The starting design is a 72-residue helical minibinder, modelled against a bacterial deazaflavin-dependent nitroreductase.

Target: MPKPPPPDSPFWKVFGVMTKLNTAAFRATRGKVGGRFGKADILLLHHVGAKSGKSRVAPLIYLPDGDDLVLVASKGGSDRHPGWFHNLRANPDTEVELRGERRRVHARVATDEERERYWPRLVAIYKPYDDYQGYTQRRIPLVVLEPRV

Starting binder: SKIKELEEVLEKFDINDQDSIMNVAYGLYEVLINEKDELFKKISKKSKKNLKKYFKINPGHYIVFLILYFKN

Predicted complex (target, then binder):
């Protein structure tokens, strides 16, 4: 595992610019640029840092299921959850951006039964999920984003 | 080398993990600062393919990469 960048590195300004340009390109093209990864479609998840309170935007693979959107809380094969998962647990009412639209959603963790049904469909759109699950004792959670008013 | 470190993070990249996105970005940054002229001489064919896939979903990273790569 690479060591994290030093906090005072010029890298952090560079990374900020990279991130802003990604978001701008996604929004300007209504998701045509930055909105696919192989067979998988990408949404932008808005999430609020559980400790910092800062608003953040993360590009994530999703599976549509009717009006619901399903996310995978993978961190490669790591035993830890990704930061956005913790943030959604703390602040589950948020928004996503996809296909040029903003949608208001409520996040919840999928039940074991739902996970069993969704997992094959998720692997079909992004095969590495099976590899990630095999590398860890952590049962990788799924997050269901439900429409809210 | 920084190129080998970049290849390692590219192999382990997971779009759903923001830390992995940061790790690739930092790996690219370190190569550009320290080993820019060696990048395309030494990067494996597999890693170059992985980098191209990475840039397709991270066009802002690609733009900044080009700016830094061609900076005098």

The binder's loop from Phe13 to Asp17 makes hydrogen bonds to the target and a salt bridge with its Lys75. Binder helix 2 lies against the target's Phe11, Trp12 and Phe15, while helix 4 meets the target's Met18, Leu21 and Asn22.

The structures here are computed, as is every verdict on whether a substitution strengthens, weakens or preserves binding; nothing is measured. Each trial alters the running best binder and is compared with it, and substitutions carry forward only when they improve on it.

What does V9F do in helix 1, where the binder's Val9 rests against the target's Pro2?

Result: The variant scores about level with the starting design, so valine stays. The new phenylalanine touches only the same proline, and its extra surface apparently finds little use.

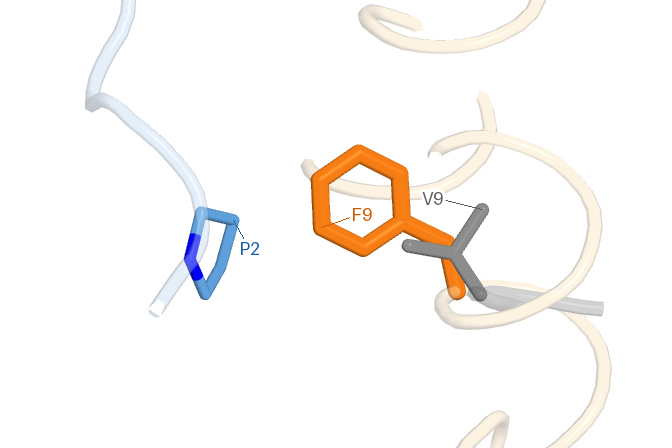
V9F beside target Pro2, with the old side chain in gray, the new one in orange and the target in blue. Only one of the repeated predictions is pictured each time, with dashes for its possible hydrogen bonds; the text follows the consensus of the predictions, so the two can differ.

What happens with I15P and I57A together? The binder's loop residue Ile15 touches target Ile61, and its Ile57, in helix 3, touches target Phe37.

Result: The pair is predicted to boost binding, and this becomes the running best. Pro15 reaches the target's Phe37 and Tyr126 as well as Ile61, while Ala57 still meets Phe37. The binder's Lys53 and Pro59 pick up target Phe37 and Gly34, respectively. Proline may stiffen the loop and alanine may let helix 3 settle closer, but their contributions cannot be separated.

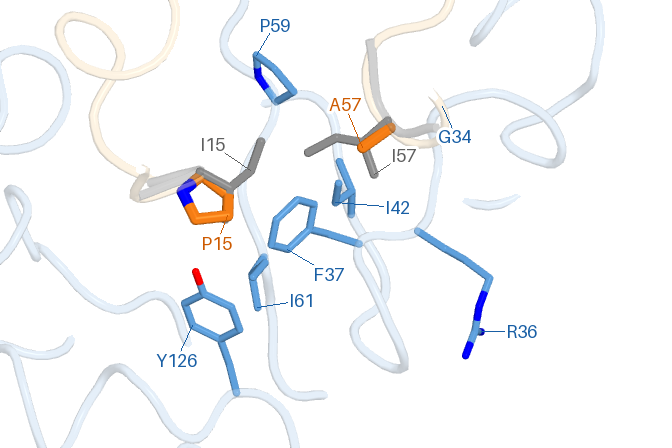
I15P and I57A, with target Gly34, Phe37, Ile61 and Tyr126.

How does helix 4 respond to G60Y with L68M? The binder's Gly60 hydrogen-bonds through its backbone to target Asn22, and its Leu68 just grazes target Val14.

Result: By the model, the variant is far less likely to bind, and it cannot be placed reliably on the target. A tyrosine may not fit where glycine brings the backbone so close, though L68M could also contribute.

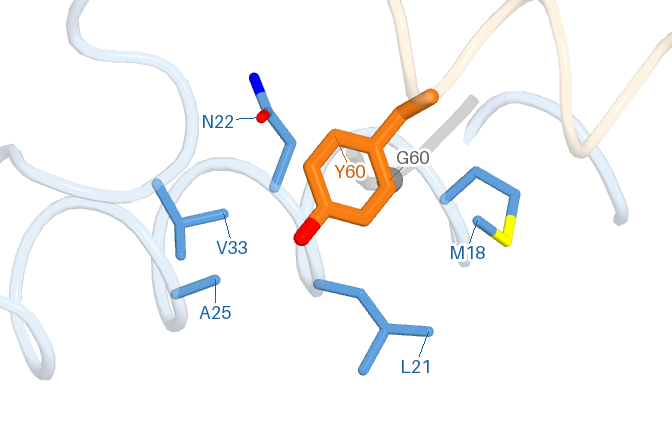
G60Y, with target Met18, Leu21 and Asn22.

What about A25S, in helix 2, where the binder's Ala25 sits against target Phe11 and Phe15?

Result: The modelled interaction gets weaker. Serine touches the same rings, but its polar hydroxyl probably suits this oily patch less well than alanine's methyl group.

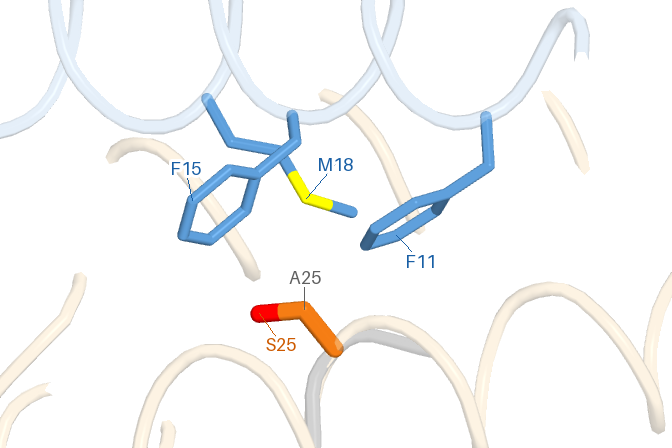
A25S, with target Phe11, Phe15 and Met18.

What follows from combining N16E and V64I? The binder's loop residue Asn16 touches target Leu60 and hydrogen-bonds to the target's Tyr129, Trp84 and the backbone of Ile61 and Val72. Its Val64, in helix 4, leans on target Met18.

Result: The variant scores far below the running best, with no dependable binding arrangement. Glutamate's charged side chain cannot donate hydrogen bonds as asparagine's does, a plausible cause, although the bulkier isoleucine is not ruled out.

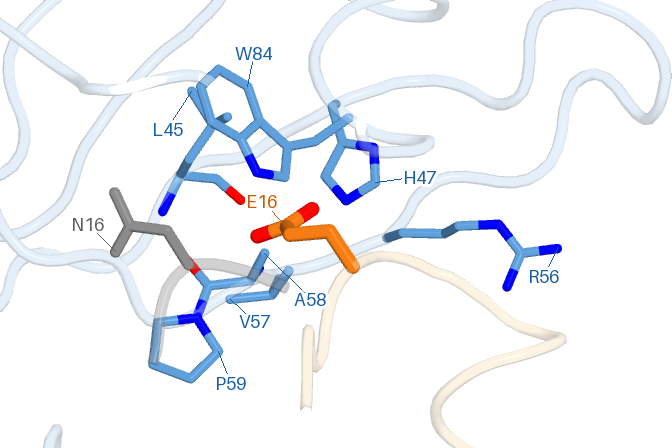
N16E laid onto the earlier design's pose, near target Ala58, Pro59 and Trp84.

How does H61M fare? In helix 4, the binder's His61 contacts target Phe15 and Met18 and hydrogen-bonds to target Asn22.

Result: It is predicted to bind much more weakly. Of those partners, methionine keeps only Met18. The binder's Asn58 also loses its bond to target Asn22, and its Met22 leaves target Pro5 and Trp12. Histidine's compact ring may help seat helices 2 and 4 together.

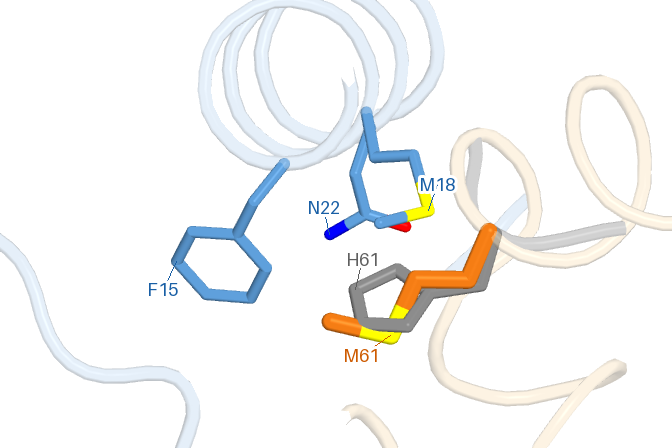
H61M, with target Phe15, Met18 and Asn22.

What does A57L do where the binder's Ala57 meets target Phe37?

Result: The design scores below the running best. Leucine keeps that contact and adds target Ile42, but binder Pro59 parts from target Gly34. The larger side chain may prop the neighbouring helix away, so an added contact need not be a net gain.

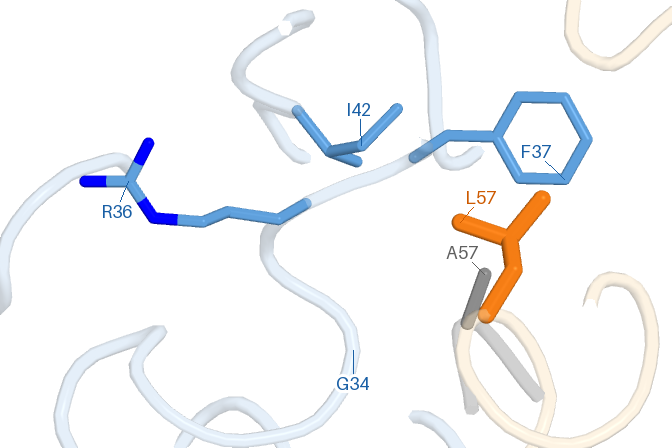
A57L, with target Gly34, Phe37 and Ile42.

How does the loop take D14H? The binder's Asp14 hydrogen-bonds to target Ser74 and the Gly76 backbone, and lies against target Gly76 and Tyr132.

Result: The substitution is predicted to diminish binding. Histidine bonds to the backbone of target Ser74 and touches Lys75, but the Gly76 bond goes, as does the one from binder His61 to target Asn22. A small, negative side chain probably fits this lysine-bearing loop better.

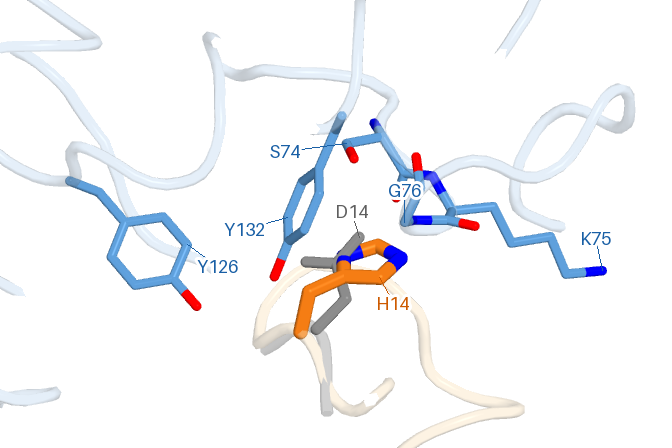
D14H, with target Ser74, Lys75, Gly76 and Tyr132.

What if D17K reverses the charge of the binder's Asp17, which forms a salt bridge with target Lys75?

Result: Binding becomes far less likely by the model, which settles on no trustworthy pose. Repulsion between the new lysine and the target's is the likely reason.

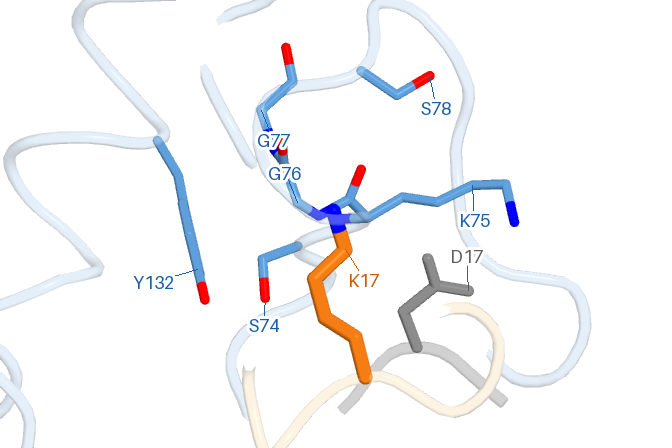
D17K laid onto the earlier design's pose, near target Ser74, Lys75 and Gly76.

And what if D17N makes that same aspartate, facing target Lys75, neutral?

Result: Predicted binding is essentially unchanged, and the running best keeps Asp17. Asparagine still lies against the lysine, without a salt bridge. This suggests that the bridge is dispensable, and that the trouble with D17K comes from what lysine brings.

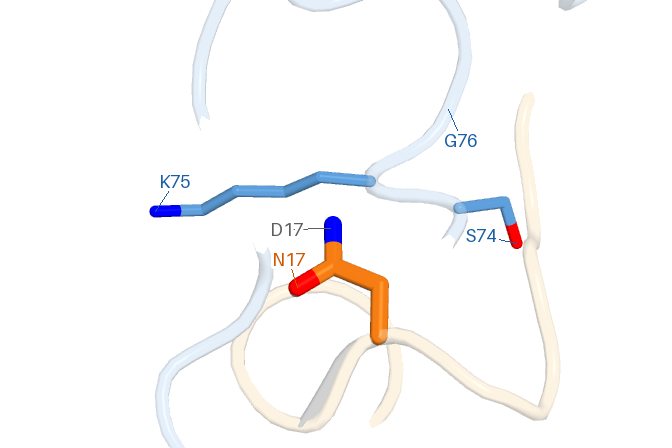
D17N, with target Ser74, Lys75 and Gly76.

What comes of F13N with M22Q? The binder's Phe13 touches target Phe37, and its backbone bonds to target Tyr126 and Tyr132. Its Met22, in helix 2, nestles among target Pro5, Phe11, Trp12 and Phe15.

Result: The pair scores about the same as the running best and is not kept. Asn13 retains just the bond to Tyr132, Gln22 holds the aromatic contacts but not Pro5, and binder Pro59 gains target Ala25. Neither original side chain seems essential, unless the effects offset each other.

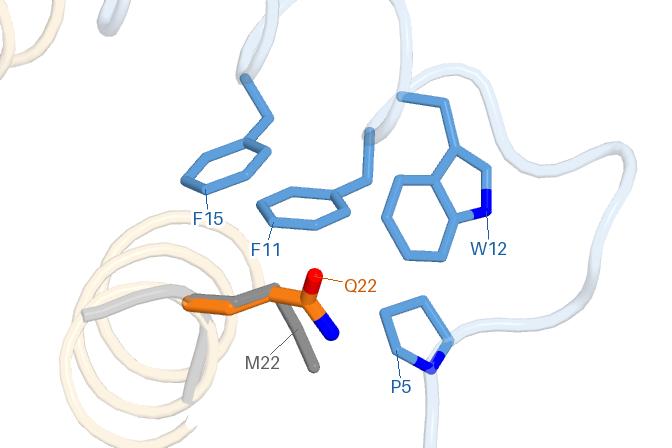
M22Q, with target Pro5, Phe11, Trp12 and Phe15.

How does V9F behave alongside A25Y? The binder's Val9 touches target Pro2, and its Ala25 faces target Phe11 and Phe15.

Result: The modelled interaction weakens. Tyr25 bonds to the backbone of those phenylalanines and reaches target Val14 and Met18, but helix 2 slips off target Pro5, and binder His61 loses its hydrogen bond. Phe9 again touches Pro2. Since V9F alone makes little difference, tyrosine's bulk is the likelier cause.

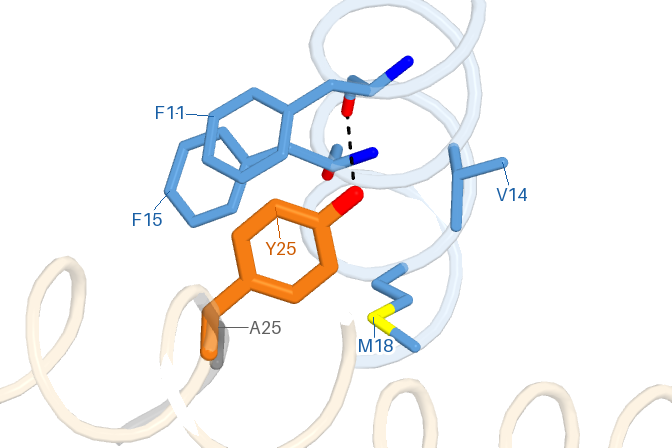
A25Y, with target Phe11, Val14, Phe15 and Met18.

What do Q18T and A25W do to helix 2, where the binder's Gln18 meets target Ala58 and its Ala25 meets target Phe11 and Phe15?

Result: Together they are predicted to diminish binding sharply. Thr18 only skims the target. Trp25 adds target Met18, but the binder's His61 loses its hydrogen bond and its Ile63 leaves target Leu21. Tryptophan may act as a wedge, though either substitution could be responsible.

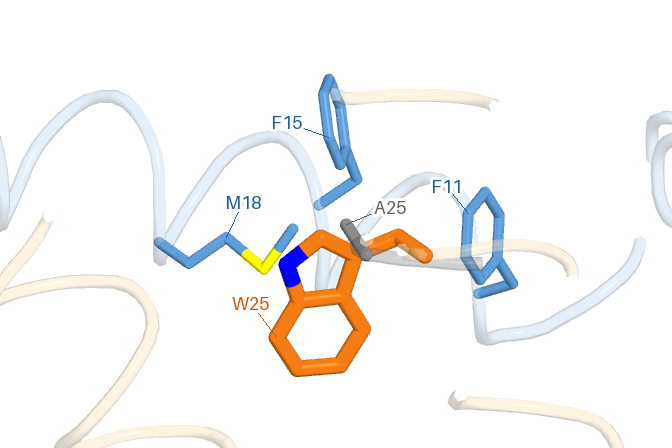
A25W, with target Phe11, Phe15 and Met18.

What about A25I with L68V? These replace the same binder alanine, against target Phe11 and Phe15, and the leucine that brushes target Val14.

Result: This variant scores far below the running best, and the binder shifts position. Ile25 adds target Met18, Val68 makes no lasting contact, and the binder's loop loses bonds to target Ser74 and Tyr132 while finding others. Crowding at position 25 would fit the earlier trials, but is not isolated here.

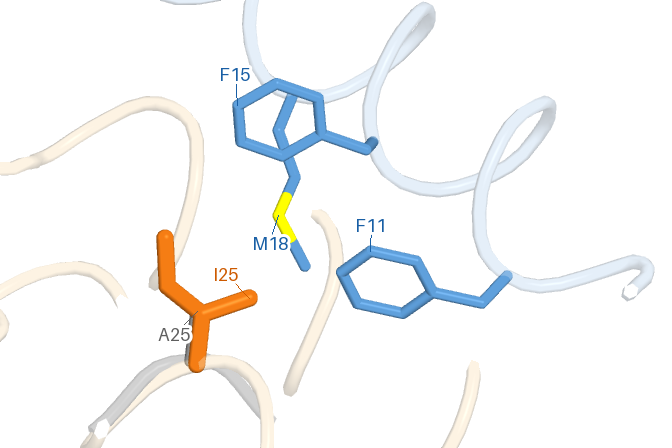
A25I, with the old binder laid onto the new pose, beside target Phe11, Phe15 and Met18.

How do the ring swaps Y26F and H61Y play out? The binder's Tyr26, in helix 2, touches target Pro5 and Phe11, while its His61 engages target Phe15, Met18 and Asn22.

Result: The modelled interaction gets much weaker. Phe26 adds target Pro4 and Trp12, Tyr61 keeps histidine's neighbours without the hydrogen bond, and binder Met22 leaves target Pro5 and Phe11. Given H61M, position 61 is the natural suspect, though Y26F may share the blame.

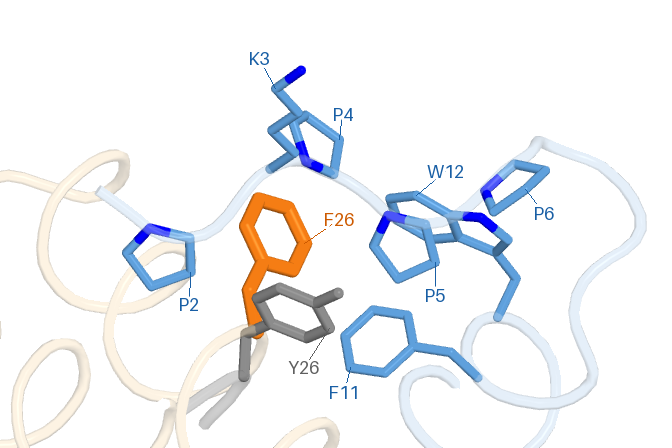
Y26F, with target Pro4, Pro5, Phe11 and Trp12.

What does G60Q do on its own, at the binder glycine whose backbone bonds to target Asn22?

Result: The design is predicted to bind far more weakly. Glutamine hardly reaches target Met18 and Asn22, the backbone bond disappears, and helix 2 loses contacts with target Pro5, Trp12 and Phe15. As with tyrosine, there seems to be too little room for the side chain.

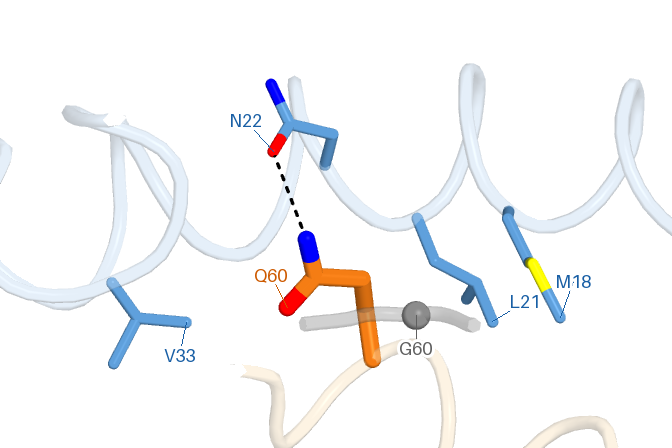
G60Q, with target Met18, Leu21, Asn22 and Val33.

How does H61L compare, putting leucine where the binder's histidine meets target Phe15, Met18 and Asn22?

Result: It scores far below the running best. Leucine makes only glancing contact with Met18, and binder Ala57 comes away from target Phe37. Hydrophobicity alone apparently cannot stand in for histidine's flat, polar ring.

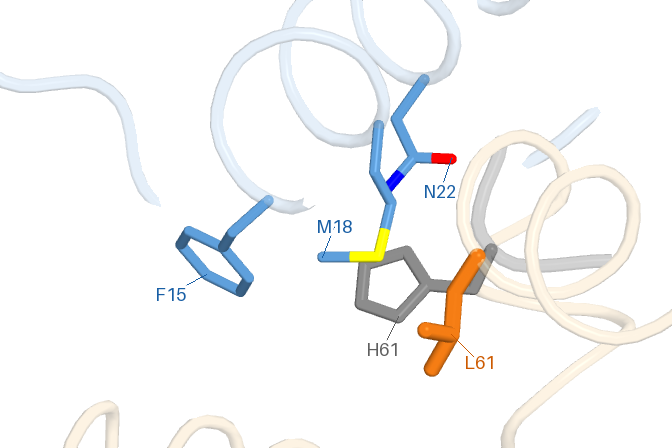
H61L, with target Phe15, Met18 and Asn22.

And H61W, which offers those same target residues a larger ring that also carries an NH group?

Result: The model finds this variant much less likely to bind. Tryptophan lies against target Phe11, Val14 and Met18 and misses Asn22, to which binder Asn58 also loses its bond. The site appears selective for histidine's size and shape.

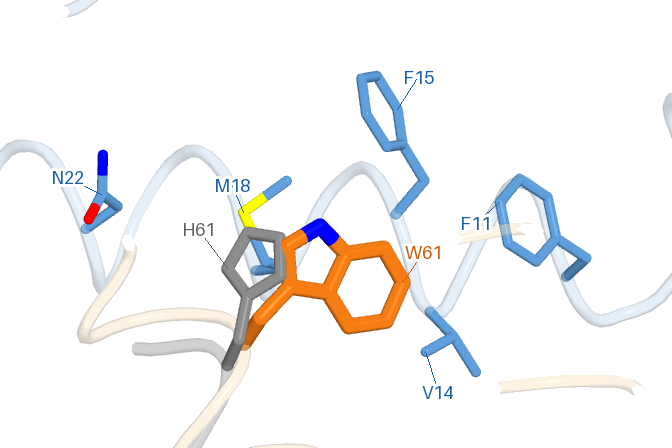
H61W, with target Phe11, Val14, Phe15, Met18 and Asn22.

What happens with N58F, in the loop before helix 4, where the binder's Asn58 hydrogen-bonds to target Asn22?

Result: The design is predicted to bind far more tightly and becomes the running best. Phe58 rests against target Asn22. Binder His61 now does too, giving up its hydrogen bond there and its contact with target Phe15. Close packing may be worth more here than hydrogen bonds that compete with water, though the contacts alone do not explain so large a gain.

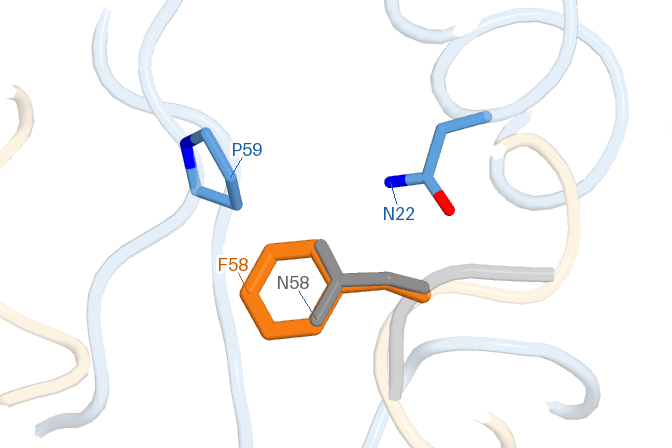
N58F, with target Asn22 and Pro59.

The best design overall carries I15P, I57A and N58F. It scores far above the starting design, and its interface is predicted with confidence.

Final binder: SKIKELEEVLEKFDPNDQDSIMNVAYGLYEVLINEKDELFKKISKKSKKNLKKYFKAFPGHYIVFLILYFKN

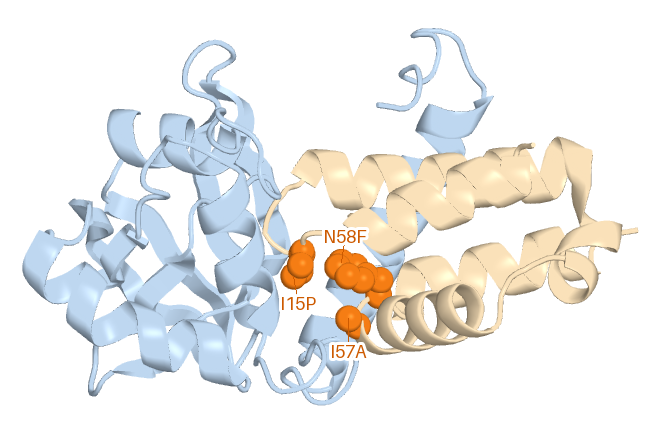
The final complex, with the target in pale blue, the binder in pale orange and the side chains that differ from the start as orange spheres.

So what does this target want? Around its Met18 and Asn22, the predictions favor a closely fitted binder surface of Phe58, Gly60 and His61. Bulky residues at 60 and every replacement tried at 61 go with large predicted losses. Histidine's fit seems to matter more than its hydrogen bond, which the best design lacks.

Against the target's aromatic residues, the predictions favor small, nonpolar side chains at binder positions 25 and 57. Ala25, facing target Phe11 and Phe15, outscores serine, and every design with something larger there scores lower. Ala57, facing target Phe37, outscores leucine.

In the binder's loop, the favored pattern is Asp14 for the target's Ser74 and Gly76, followed by Pro15 and the hydrogen-bonding Asn16, though the evidence for these two comes from paired substitutions. Position 17, facing target Lys75, can be aspartate or asparagine, but lysine is best avoided. Binder positions 9, 13 and 22 look more forgiving. Throughout, the predictions favor side chains that fit without dislodging their neighbours.